# A nanobody against a bacterial SUI1 domain-containing protein

The starting design is a 120-residue nanobody that lies across a largely helical face of a bacterial SUI1 domain-containing protein, using all three CDRs and a little framework.

Target sequence: MSKNKKNRDGVVFSTNPDFEYDYQQDETIATLPPQQQDLRVQLDKKARGGKKVTLITGFVGQDEDLQTLGKTLKNKCGVGGSAKDNEIMIQGDFRDKVMQVLLDLGYKAKKAGG

Starting nanobody: QVQLQESGGGLVQPGGSLRLSCAASGFTSSRYIDSWVRQAPGEGREWVSSIYGDGSRTYYADSVKGRFTIARDNVKNTLYLLMDSLKSDDTAVYYCARYDFGPAGVTLSWGQGTQVTVSS

Modelled complex:
Amino acid sequence: MSKNKKNRDGVVFSTNPDFEYDYQQDETIATLPPQQQDLRVQLDKKARGGKKVTLITGFVGQDEDLQTLGKTLKNKCGVGGSAKDNEIMIQGDFRDKVMQVLLDLGYKAKKAGG
Amino acid sequence: QVQLQESGGGLVQPGGSLRLSCAASGFTSSRYIDSWVRQAPGEGREWVSSIYGDGSRTYYADSVKGRFTIARDNVKNTLYLLMDSLKSDDTAVYYCARYDFGPAGVTLSWGQGTQVTVSS
């Protein structure tokens, strides 16, 4: 399917070379650099009677990059988890370890409720 | 593993201009973000600007918007920061950094920094 921008009608703003790029998902939310992220690390409050999970929220970007960060956190903690919808869940209470890894990678992160 | 080396820092008067370079060598995946980050004496690191490895998107901190321009030369594998209208508050060591979103996870590589001093 040929995806062209409907806003390209008639007014191409100057000599901008945007038309040299492929029609990739340019309305897709771009992944912010780690220093521009504002992540929160917390224990899942609803899991008191069930499994504890460490929840990382506040990620801004594409799901692929969230999943890559999630993979790093799971590997460093040695447990299972998931990454979707701008959140990462790590099985167990790994708040301190997750904070250490995120800060070492240059992310802005804070513990929530602390 | 990528290696990064900054150059182009120096002493400049307020209102002046400077161009920083960051030469990259070694292996990088196809998905990465390059950044300029600065650190003034006695302060924490402050993010300045970022660009995707393919040049498709750029980002600027509010403190530098309209004055600084980030660019890449992918033939030379070199990142640039064009700094105009420099102010004394821009005095810092400027680092380039590469965030690589490879299949093994996220990695961060830093250059060694170049000093920029804006003084009358």

All the structures and binding outcomes here come from computation, not measurement. Residues are numbered sequentially along each chain, not by an antibody scheme.

CDR2 and framework Trp47 follow the target from Ala30 to Gln36, where a loop runs into a short helix. CDR3 covers the target's Pro34, Leu105 and the helix bearing Thr68, Leu69 and Thr72. From CDR1, Arg31 forms a salt bridge with target Asp65. Each mutant is built on the best design so far, the incumbent, and compared with it.

## The edge of CDR1

The first mutant is S30K, at a CDR1 serine with no consistent contact with the target. With this swap, the nanobody is predicted to end up binding better. Lys30 finds no lasting partner either, so the contacts do not explain the gain. S30K is carried forward.

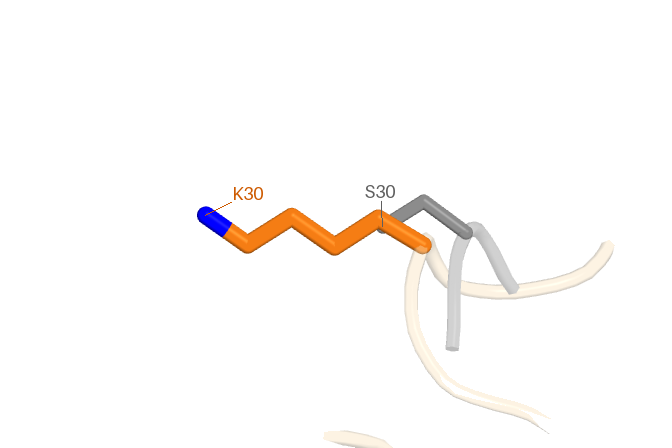
S30K, with no target residue near enough to draw; close-ups show the old side chain in gray, the new one in orange and target residues in blue. Here and below, any dashes link polar atoms that lie close in one sampled model; the discussion ignores those that don't recur across predictions.

## CDR3 over target Pro34 and Leu105

L108I alters the CDR3 leucine that rests against target Leu105. The modelled consequence for complex formation is a loss, and Leu108 stays. Ile108 only grazes Leu105, which suggests that branching closer to the backbone spoils the fit between these hydrophobic side chains.

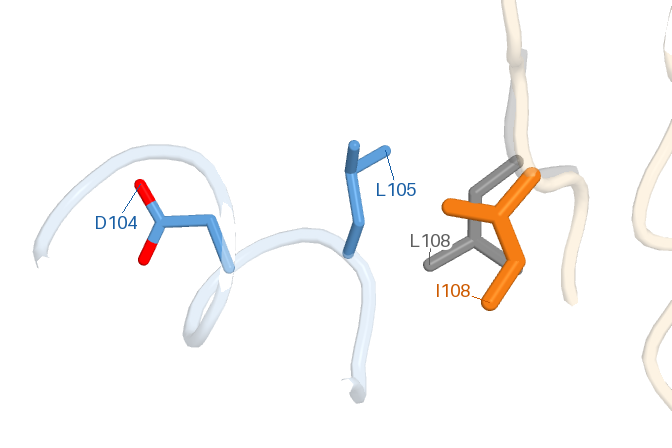
L108I beside target Asp104 and Leu105.

Y99D/L108N changes that leucine together with Tyr99, which lies against target Pro34 and Leu105 and hydrogen-bonds to Gln35. The computed verdict is strongly destabilizing for binding. No reliable pose emerges. Two small polar groups probably cover this nonpolar patch poorly, though their effects cannot be separated.

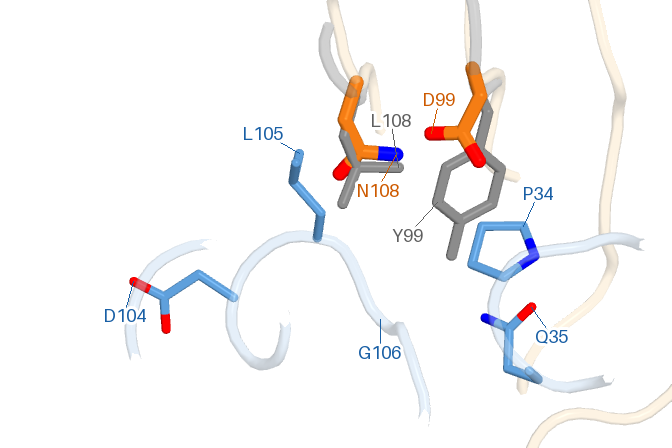
Y99D/L108N laid onto the incumbent's pose, near target Pro34, Gln35 and Leu105.

Y99E/F101W replaces the same tyrosine along with Phe101, whose ring leans on target Asp65 and Thr68. Per the model, the pair probably impairs recognition severely. The nanobody cannot be placed with confidence. Burying a carboxylate could be responsible, as could the bulk of tryptophan.

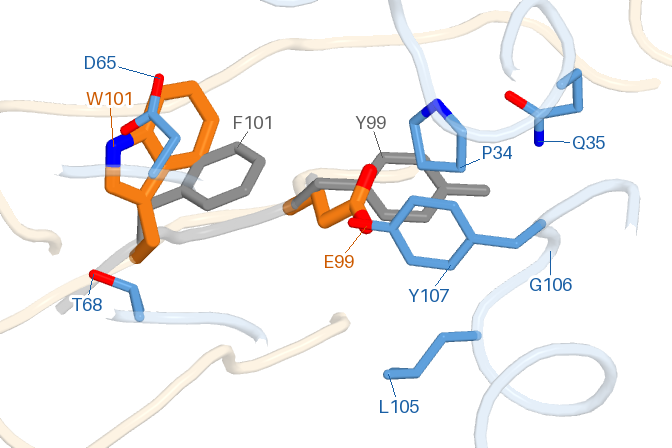
Y99E/F101W laid onto the incumbent's pose, with target Pro34, Asp65, Thr68 and Leu105.

## Around the target's two prolines

Y52N/Y59V removes two CDR2 rings. Tyr52 covers target Ala30 and Thr31 and hydrogen-bonds to the Thr31 backbone, while Tyr59 sits on target Leu32 and Pro33. The prediction classes this mutant as roughly affinity-neutral, and the incumbent stands. Asn52 just brushes its old partners, but Val59 meets target Pro33 and Gln36, and the nanobody's Arg31 and Ile33 pick up target Glu64 and Thr31, respectively. These new contacts may offset the losses.

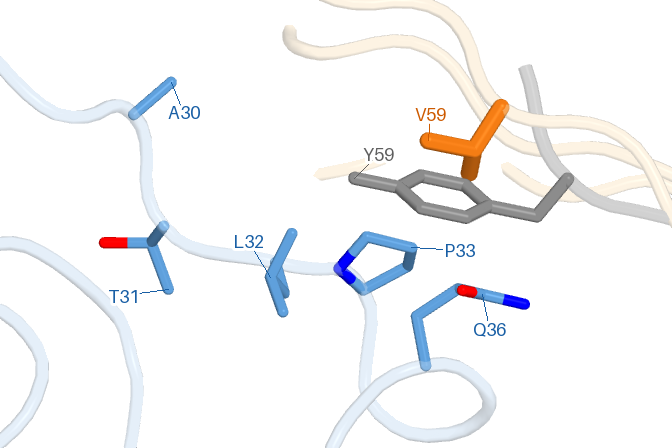
Y59V in the double mutant, with target Ala30 through Pro33 and Gln36.

Y99K/A104D takes the tyrosine contacting target Pro34, Gln35 and Leu105, plus an alanine that skims target Lys71 and Asn75. It leaves the predicted hold far looser than the incumbent's, with no dependable pose. The lysine is a plausible culprit, since it would bring charge against nonpolar side chains, but this pair does not isolate it.

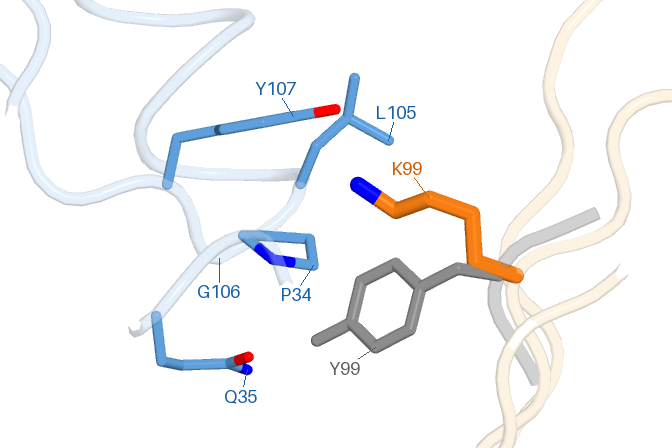
Y99K laid onto the incumbent's pose, near target Pro34, Gln35 and Leu105.

Y59H puts a smaller ring where tyrosine meets target Leu32 and Pro33. Here the nanobody is expected to end up binding worse. His59 makes only glancing contact with those residues and Gln36, although Arg31 in CDR1 gains target Glu64. The imidazole probably covers too little of the loop.

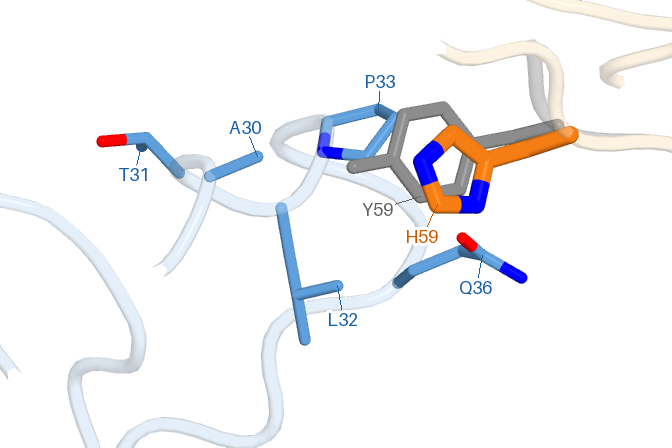
Y59H beside target Leu32, Pro33 and Gln36.

## Along the target helix from Asp65 to Asn75

R31Y replaces the arginine that pairs with target Asp65. For complex formation, the computed result is a large loss. The mutant has no convincing pose. Tyrosine cannot make the salt bridge, and apparently nothing in this background compensates.

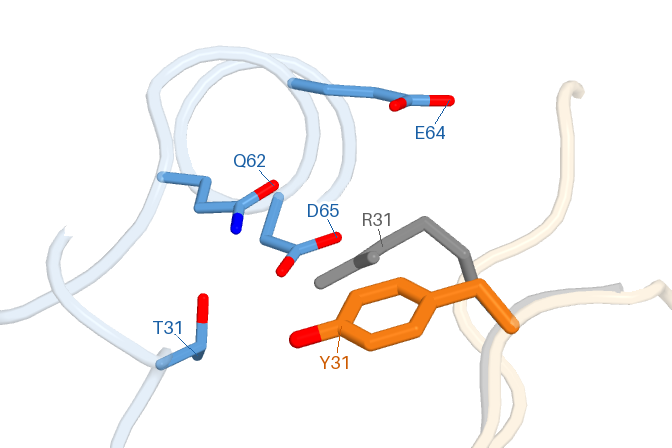
R31Y laid onto the incumbent's pose, with target Thr31, Gln62, Glu64 and Asp65.

V106E changes a CDR3 valine that nestles among target Thr68, Leu69 and Leu105 while its backbone hydrogen-bonds to Thr72. The swap is predicted to destabilize binding. Glu106 keeps the backbone bond and both touches and hydrogen-bonds to target Tyr107, but the valine's packing is gone. A new polar contact seems a poor trade for that hydrophobic fit.

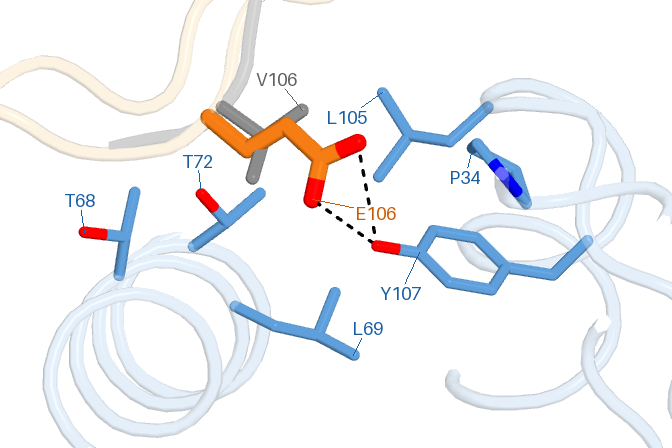
V106E among target Thr68, Leu69, Thr72, Leu105 and Tyr107.

F101G/L108I removes the ring lying on target Asp65 and Thr68 and reshapes the leucine facing target Leu105. According to the model, recognition probably suffers badly, and no trustworthy pose is found. L108I alone costs less, so the glycine likely adds damage, through lost packing or a floppier CDR3.

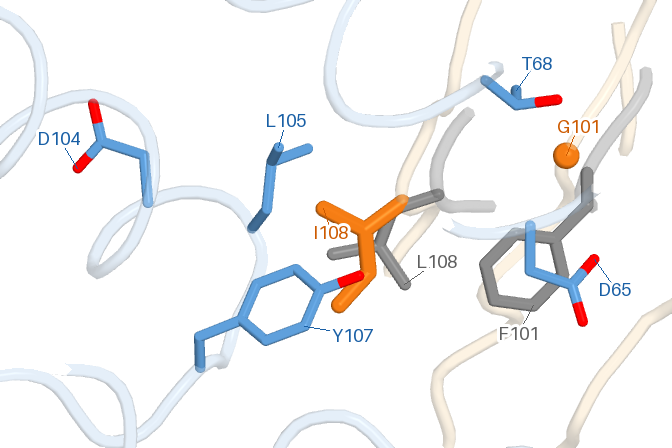
F101G/L108I with target Asp65, Thr68 and Leu105.

P103S/A104D alters neighbours in CDR3: Pro103, whose backbone hydrogen-bonds to target Lys71, and Ala104, lightly touching target Lys71 and Asn75. This mutant is computed to be affinity-enhancing, and both swaps join S30K in the incumbent. The contacts are essentially unchanged. Asp104 may be attracted to the target lysine, or serine may let the loop relax, but neither can be credited alone. That Asp104 is tolerated here does add to the suspicion on Lys99 in the earlier pair.

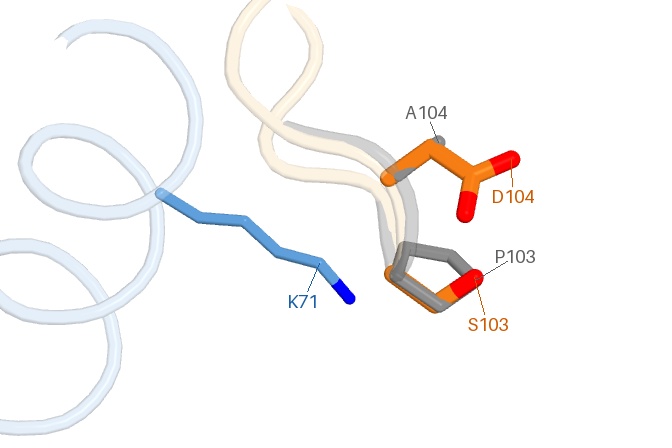
P103S/A104D beside target Lys71.

## Facing target Pro33, Asp65 and Leu105

I33T/S50A trims two nanobody residues that both press on target Pro33. The modelled hold becomes far looser than the new incumbent's. Ala50 still meets the proline, whereas Thr33 only skims target Thr31, Pro33 and Pro34. The nanobody's Tyr52 and Phe101 gain contacts with target Pro33 and Thr31, respectively. Losing the isoleucine's bulk may be the main cost, though neither swap is tested alone.

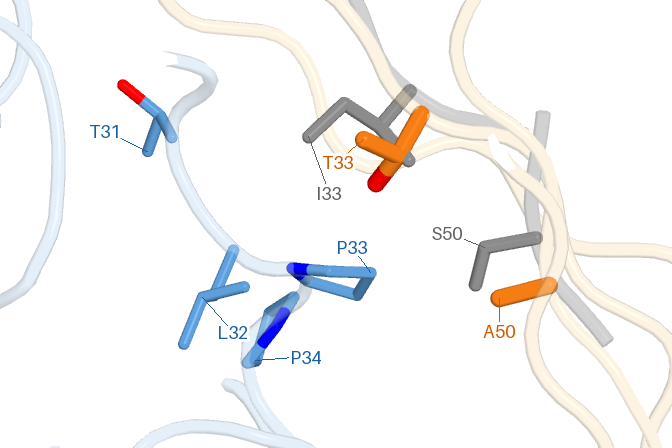
I33T/S50A against target Thr31 through Pro34.

R31F/F101H changes both the arginine bridging to target Asp65 and the phenylalanine lying on Asp65 and Thr68. As for this pair, the nanobody is predicted to bind about as well as before, and the incumbent is kept. Phe31 settles against target Thr31 and Asp65, and His101 retains Asp65. Elsewhere, the nanobody's Tyr99 gains a hydrogen bond to the target's Leu105 backbone, while Tyr52 loses target Ala30 and Val106 loses Leu105. Unlike in R31Y, rearranged contacts seem able to stand in for the salt bridge.

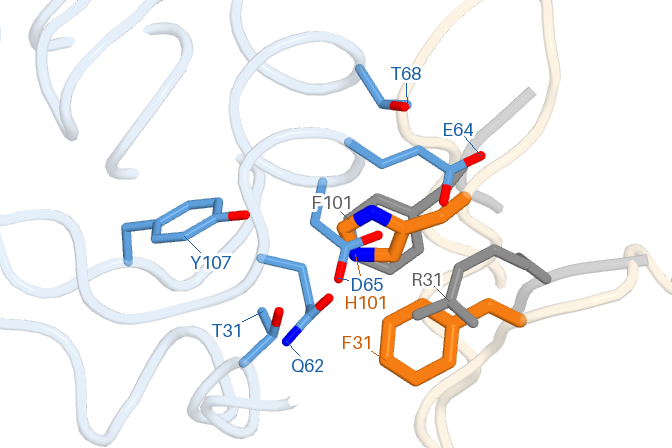
R31F/F101H with target Thr31, Asp65 and Thr68.

L108K puts lysine in place of the leucine against target Leu105. The predicted effect on complex formation is a heavy loss. No clear pose results, and the likely reason is that a charged, flexible side chain makes a poor partner for a leucine.

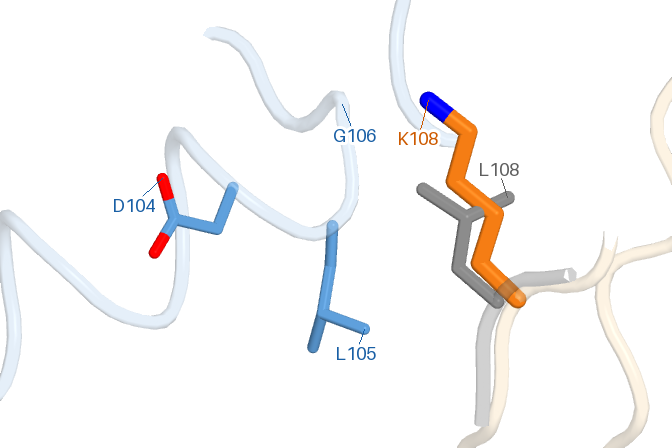
L108K near target Asp104, Leu105 and Gly106.

R31D reverses the charge of the residue salt-bridged to target Asp65. The model's verdict is strongly destabilizing for binding. Asp31 now lies close to the target carboxylate, the pose shifts, and Val106 in CDR3 comes off target Leu105. Repulsion between the two acids is the natural explanation.

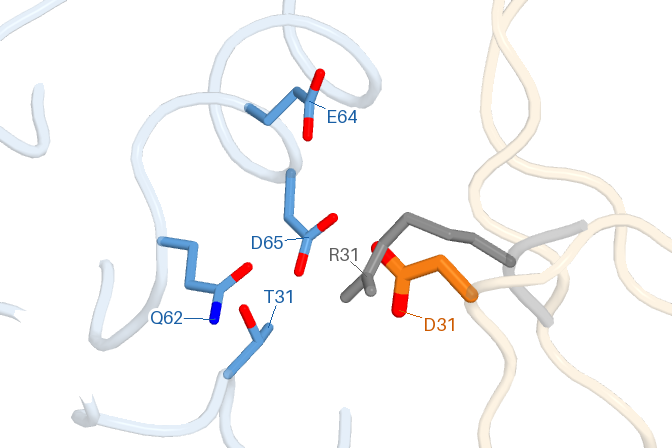
R31D with target Thr31, Gln62, Glu64 and Asp65.

## CDR2 and CDR3 beside the proline turn

S50R introduces a long, charged side chain where a serine abuts target Pro33. By the model's account, it probably impairs recognition greatly. There is no secure pose to inspect, but arginine is presumably too large for the space.

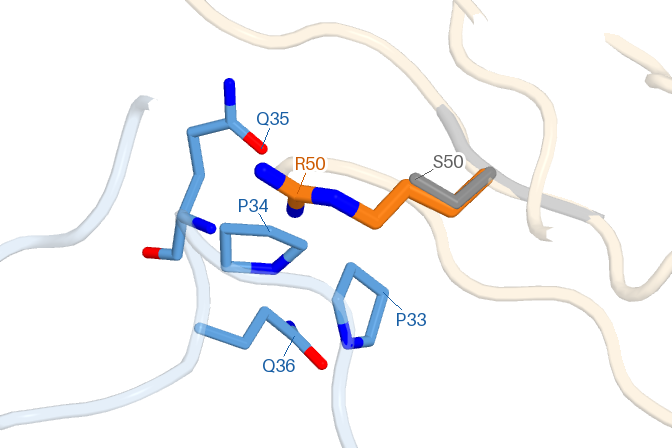
S50R laid onto the incumbent's pose, with target Pro33 through Gln36.

Y59V, now on its own, removes the ring covering target Leu32 and Pro33. The predicted classification is affinity-reducing. Val59 has no persistent target contact, although Arg31 in CDR1 adds packing and a salt bridge with target Glu64. Valine seems too short here. It does reach the target alongside Y52N, in an earlier background, so its fit probably depends on its surroundings.

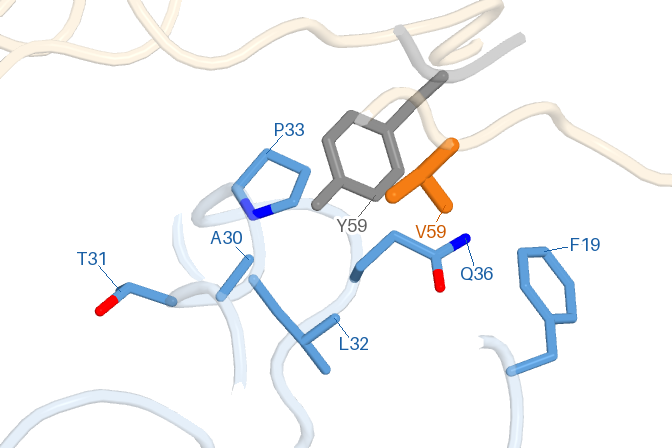
Y59V beside target Leu32, Pro33 and Gln36.

Y99H exchanges the tyrosine that, in this incumbent, rests on target Pro34 and Leu105. It leaves the predicted hold far tighter, and the mutant becomes the incumbent. His99 stays on Pro34 and hydrogen-bonds to the Leu105 backbone. The nanobody's Arg31 adds packing against target Asp65, while Tyr52 and Tyr59 let go of target Ala30 and Leu32, respectively. Histidine probably suits the site because it offers a compact, largely uncharged ring with a well-placed hydrogen-bonding nitrogen, a combination that aspartate, glutamate and lysine lack.

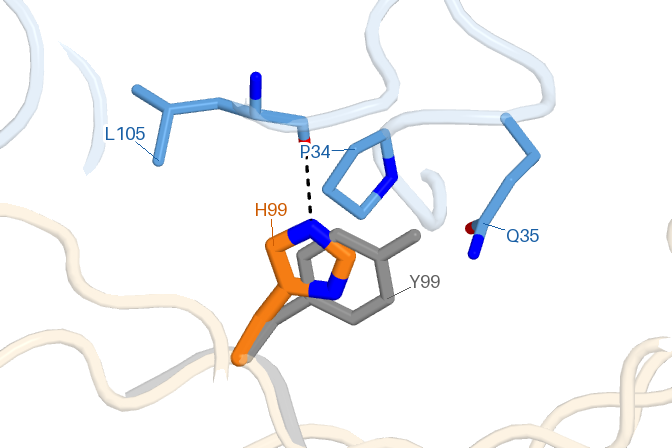
Y99H with the previous nanobody laid onto the new pose, beside target Pro34, Gln35 and Leu105.

## The whole interface

The best design overall is S30K/Y99H/P103S/A104D. It is predicted to bind far better than the starting nanobody, and its interface is modelled with confidence.

Final nanobody: QVQLQESGGGLVQPGGSLRLSCAASGFTSKRYIDSWVRQAPGEGREWVSSIYGDGSRTYYADSVKGRFTIARDNVKNTLYLLMDSLKSDDTAVYYCARHDFGSDGVTLSWGQGTQVTVSS

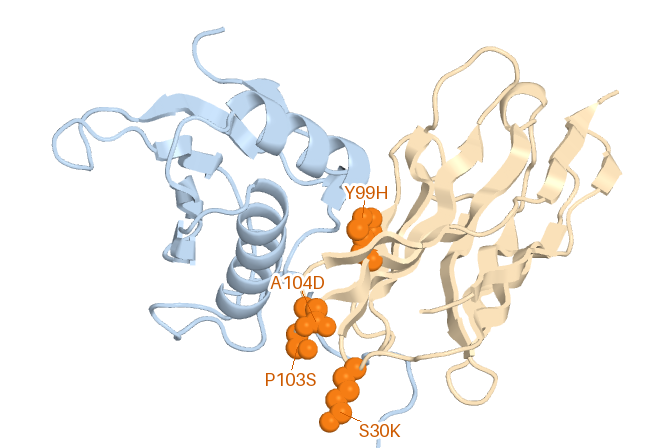
The final complex, with the target in pale blue, the nanobody in pale orange and the side chains that differ from the start as orange spheres.

The predictions favor a closely fitted, uncharged centre in CDR3. The nanobody's His99 lies on target Pro34 and bonds to the Leu105 backbone, Val106 fits among target Thr68, Leu69 and Leu105, and Leu108 meets Leu105. A ring at nanobody position 101 covers target Asp65. Around target Pro33, the preferred arrangement is a bulky Ile33, a small residue at 50 and tyrosine at 59, with Trp47, never varied, next door on target Gln35 and Gln36.

Charge is favored toward the rim. The nanobody's Arg31 complements target Asp65, and is matched only by phenylalanine accompanied by His101. Lys30 and the Ser103/Asp104 pair improve predicted binding without making new contacts.

On the nanobody, the predictions argue against charged side chains at 99, 106 and 108, although the evidence at 99 comes only from paired swaps. They also disfavor aspartate or tyrosine at 31, arginine at 50, glycine at 101 and a smaller residue introduced alone at 59. Shape matters along with hydrophobicity, since even isoleucine for Leu108 weakens the modelled binding.